# Minibinder substitutions against a Cad96Ca-like kinase

The target was the Cad96Ca-like tyrosine kinase receptor of Amphiura filiformis.

Target sequence: MANRDLKSFLISSRATYDYVHTNEQEIRSTLSAVQLVLFAKQVADGMAYIAANQCIHRDLAARNILVGEDLVCKVADFGLARDVMNVRTYERTSDAPLPIRWMAIESLVDDIFTTESDVWSFGVVIWEIISLGARPYPGIGSKSLIQRLRRGYRMPCPKYCSQQLYDIILATWNSNPSMRPTFEELSSRLDMIIETESDYLALDIDDLIYDDVAGAEVDEQF

Starting binder: LDKDSYILIQIALKRKDPSLSLSVEGDTLRIVDSKGKIYGIWNDDQVDFLFDYLEKNGFIYDD

All structures and binding effects here were computed, not measured.

## Helix 1 beside target residues 109–111

The first variant was I7K/I11V. Binder I7 only grazed target V109, while I11 lay against target L98 and D111. Predicted binding was enhanced, and this became the current lead. K7 hydrogen-bonded to the V109 backbone and formed a salt bridge with target D110, while V11 kept only the L98 contact. A positive charge plausibly suited this acidic patch, though neither substitution was tested alone.

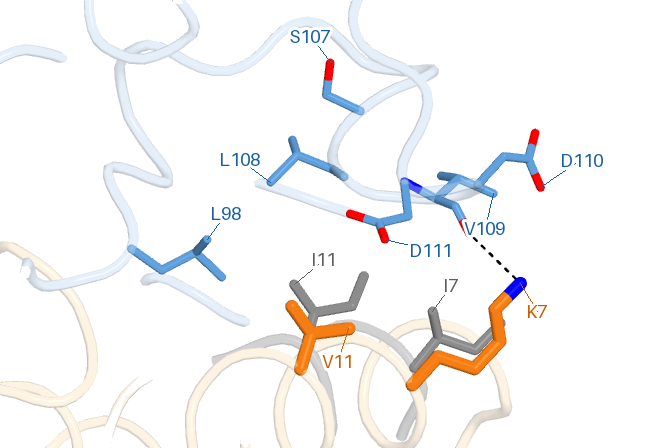
I7K/I11V near target L98 and V109–D111, with old side chains gray, new ones orange and target residues blue. Dashes in these pictures mark polar contacts in a single prediction; some don't hold up in repeat predictions, and the text doesn't count them.

## Helix 2 and the C-terminal loop

G58S changed a loop glycine that brushed target P97. It was roughly binding-neutral in the prediction and was not kept. Serine made the same marginal contact, apparently adding nothing useful.

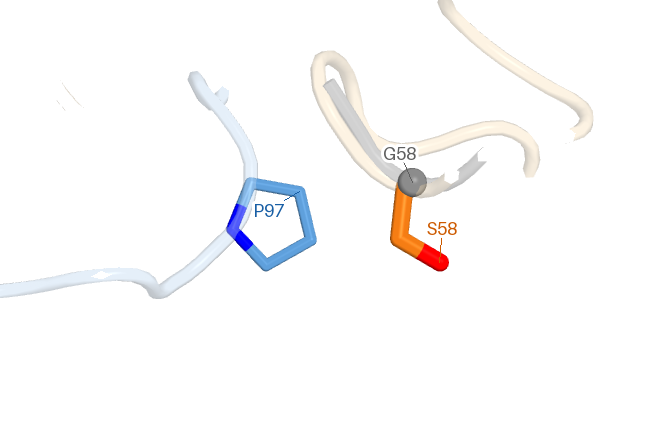
G58S beside target P97.

E55S replaced a helix 2 glutamate that formed a salt bridge with target R135 and a hydrogen bond with target S142. The variant was predicted to keep about the same affinity, so the current lead stood. S55 had no stable target contact, but binder D62 now paired with target R101 and bonded to S142, perhaps compensating.

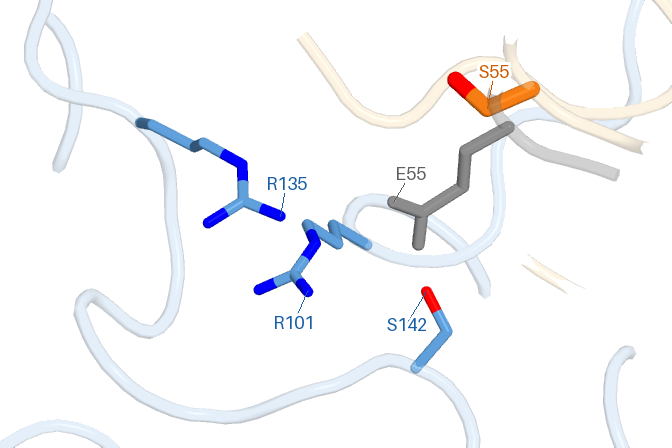
E55S with target R101, R135 and S142.

## Helix 1 at the target's 95–98 loop

R15M replaced an arginine that hydrogen-bonded to the backbone of target A96 and rested on L98. The result was a looser predicted binder than the current lead. Methionine merely leaned on A96. Its side chain cannot donate a hydrogen bond, which probably explained the drop.

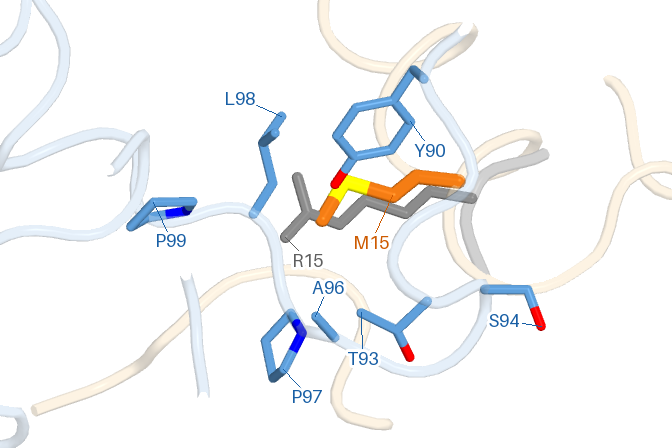
R15M with target residues including A96, P97 and L98.

K16F changed a lysine that lightly touched target D95. It impaired modelled binding and was dropped. Phenylalanine did pack against D95, but a nonpolar ring was likely a poorer neighbor for a carboxylate than a positive charge had been.

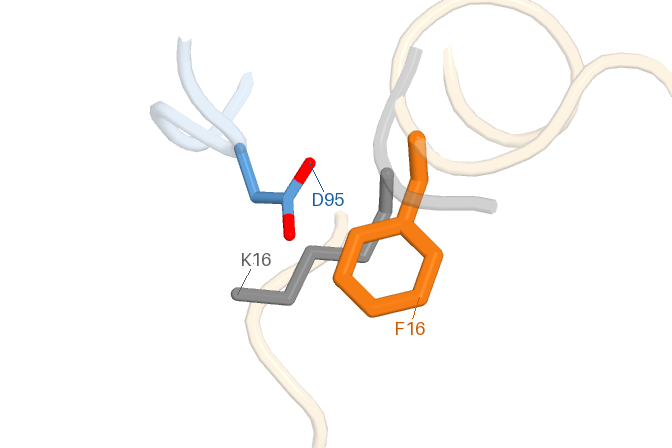
K16F beside target D95.

## The C-terminal region and the start of helix 1

D4N/D48N/I60L/Y61V changed several sites together. Binder D4 touched target V109 and formed a salt bridge with R150, and D48 grazed target K143. I60 sat on target L98 and I100, while Y61 contacted target R63, P97 and P99 and bonded to L98 backbone to backbone. The predicted hold was far looser than the current lead's. No reliable binding arrangement emerged, and the loss could not be assigned to one substitution.

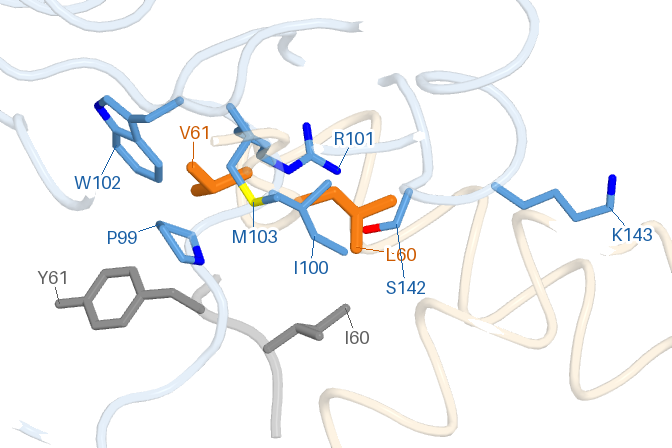
I60L/Y61V overlaid on the earlier design's pose, with target P99–M103, S142 and K143.

E55L again replaced the glutamate that engaged target R135 and S142. Predicted binding was greatly diminished. Like serine, leucine made no lasting target contact, but this time binder D62 gained no new partners, and binder K7 lost its bond to target V109. Since serine was tolerated, the missing salt bridge alone seemed an insufficient explanation. A larger, hydrophobic side chain may have fitted these polar surroundings badly.

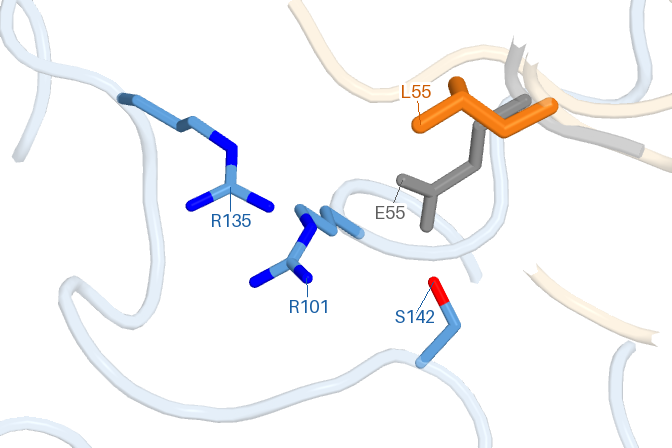
E55L with target R101, R135 and S142.

D4N/Y61F altered the aspartate paired with target R150 and the tyrosine lying on target R63, P97 and P99. It was a large predicted loss for binding, and the model could not place the binder with confidence. Both variants containing D4N had fared this way, making the lost charge a suspect, but both had also changed Y61.

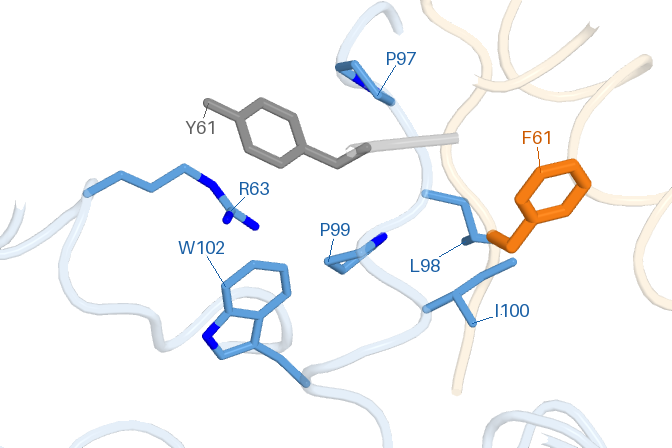
Y61F overlaid on the earlier design's pose, with target R63, P97–I100 and W102.

F59E changed a loop residue whose backbone hydrogen-bonded to that of target L98. The variant was predicted to lose much of its affinity, and its placement was uncertain. Glutamate can make the same backbone bond, so that contact did not explain the result. The ring may have supported the binder's loop, or the new charge may have been repelled by target D95.

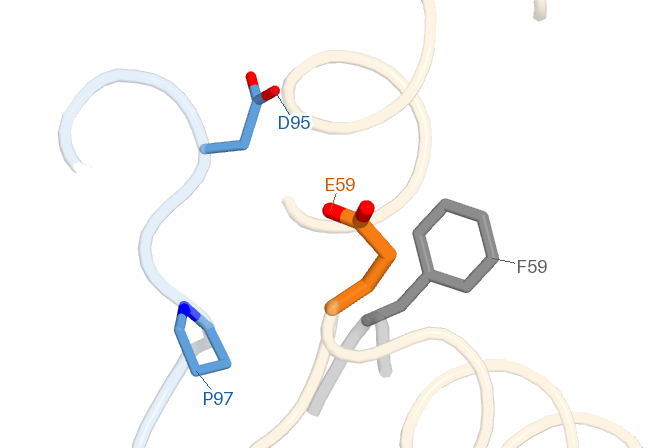
F59E with target D95 and P97.

D2S/R15M/E55A/F59I replaced binder D2, which skimmed target K143 and Q147, along with R15, E55 and F59, which bonded to target A96, R135/S142 and L98, respectively. The resulting binder was modelled as far looser than the current lead, with no trustworthy pose. R15M had already been unfavorable alone, but the others' shares could not be separated.

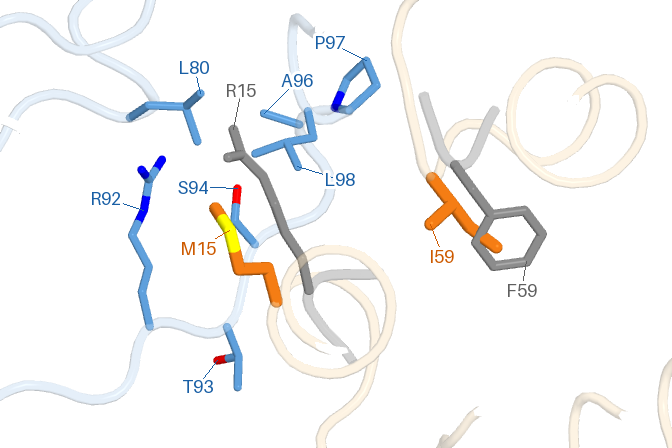
R15M/F59I with target residues including A96, P97 and L98.

## Helix 1 facing target A96 and K143–Q147

R15H revisited the arginine that bonded to the target A96 backbone and lay on L98. It improved predicted binding and joined the current lead. Histidine preserved both contacts, consistent with this site preferring a hydrogen-bond donor. Elsewhere, binder D4 gained packing on target I146 and R150, while binder L8 lost target L98 and I100. The compact ring may have let the helix settle differently, though these mixed changes did not clearly explain the gain.

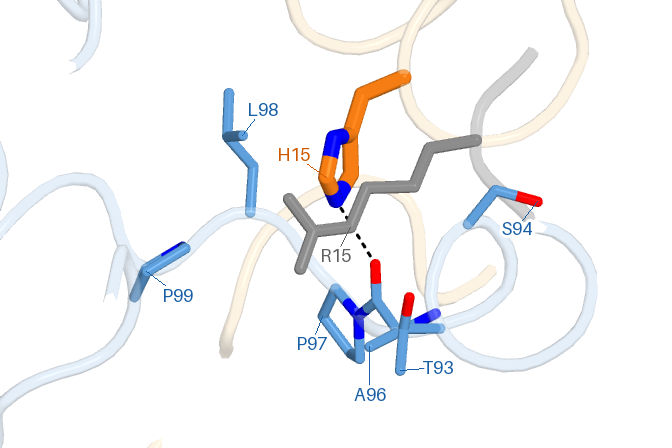
R15H with target residues including A96, L98 and P99.

S5N changed a serine that sat just within reach of target K143, I146 and Q147. The predicted hold was neither appreciably firmer nor looser, and the substitution was not kept. Asparagine bonded to the K143 backbone, but binder D2 lost a hydrogen bond to Q147 and binder K7 lost its salt bridge to target D110, possibly cancelling the benefit.

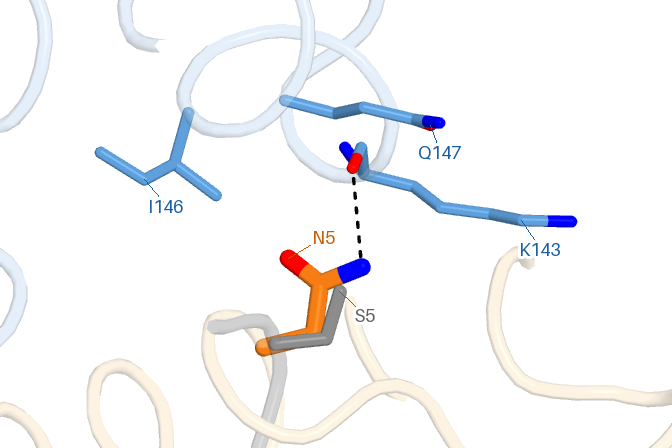
S5N with target K143, I146 and Q147.

S5Q put a longer amide in place of the same loosely engaged serine. Predicted binding was enhanced, giving a new current lead. Glutamine bonded to the target K143 backbone and also bonded to and packed against Q147. One more methylene than asparagine apparently let it bridge both residues.

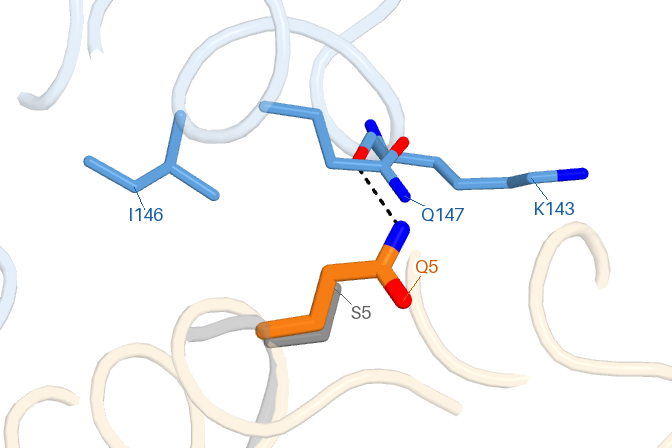
S5Q with target K143, I146 and Q147.

## Across both helices and the tail

Q5N/K7R/A12I/V47S changed the glutamine bridging target K143 and Q147, the lysine at target V109 and D110, an alanine barely reaching target L98, and a valine resting on K143. Together they were a predicted loss for binding and were not kept. R7 held the D110 salt bridge and bonded to the V109 backbone, I12 packed on target L98 and I100, and S47 bonded to K143. However, N5 no longer reached Q147. That fitted the earlier preference for glutamine, although the other substitutions could also have contributed.

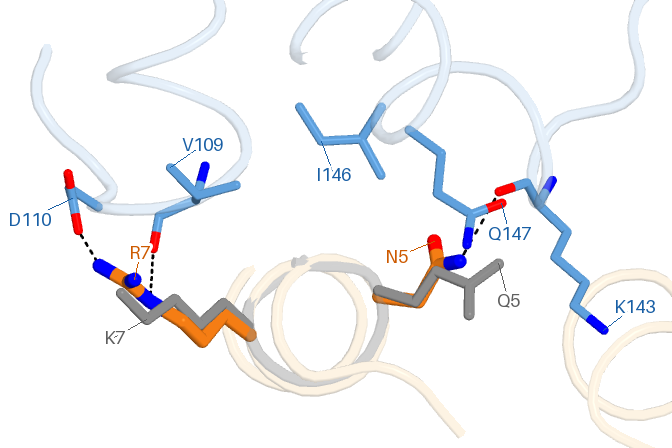
Q5N/K7R with target V109, D110, K143, I146 and Q147.

In K3E/L29Y/Y61S/D62N, binder K3 and L29 had no consistent target contacts. Y61 lay on target R63, P97 and W102 and paired with the L98 backbone, while the backbone of D62 bonded to target R135. The variant was predicted to gain affinity and became the current lead. E3 and Y29 stayed off the target, and S61 kept the P97 contact and L98 bond. N62 retained the R135 bond, added a hydrogen bond to target R101 and packed against both arginines. A smaller residue at 61 may have let the tail fit more closely, but no substitution was isolated.

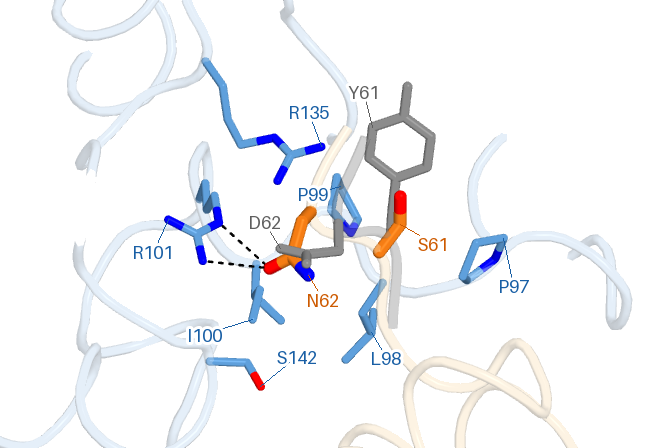
Y61S/D62N with target P97–R101, R135 and S142.

## What the target wants

The best design was K3E/S5Q/I7K/I11V/R15H/L29Y/Y61S/D62N, predicted to bind far better than the starting binder, with a confidently modelled interface.

Final binder: LDEDQYKLIQVALKHKDPSLSLSVEGDTYRIVDSKGKIYGIWNDDQVDFLFDYLEKNGFISND

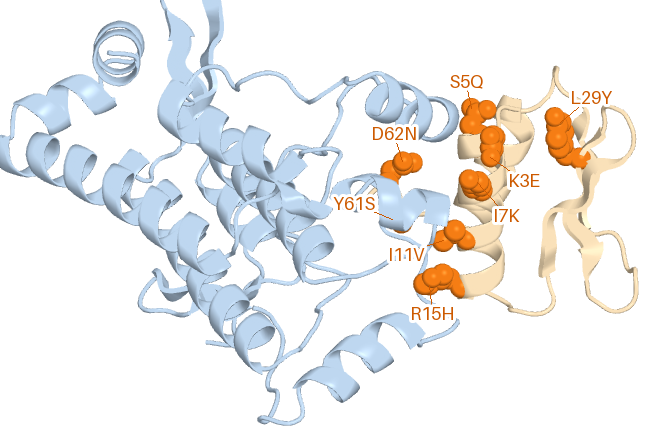
The final complex, with the target pale blue, the binder pale orange and substituted side chains as orange spheres.

On binder helix 1, the predictions favored glutamine at 5 to span target K143 and Q147, and histidine at 15, which in the final model touched target L98 and F113 and bonded to D111 instead of A96. They supported keeping lysine at 16 near target D95. With less direct evidence, they favored an acid at 4 for target R150 and the K7/V11 pair along target V109–D111.

On helix 2, V47, D48 and F51 surrounded target K143, and position 55 accepted glutamate or serine. In the tail, the predictions favored retaining F59 and the backbone bonds from 59 and 61 to target L98, with I60 on target I100. Position 61 did not need a ring in the final combination, where N62 and D63 engaged target R101, R135 and R63.

The substitutions to avoid, according to the predictions, were methionine at 15, phenylalanine at 16, and especially leucine at 55 and glutamate at 59. D4N remained suspect but was never tested alone.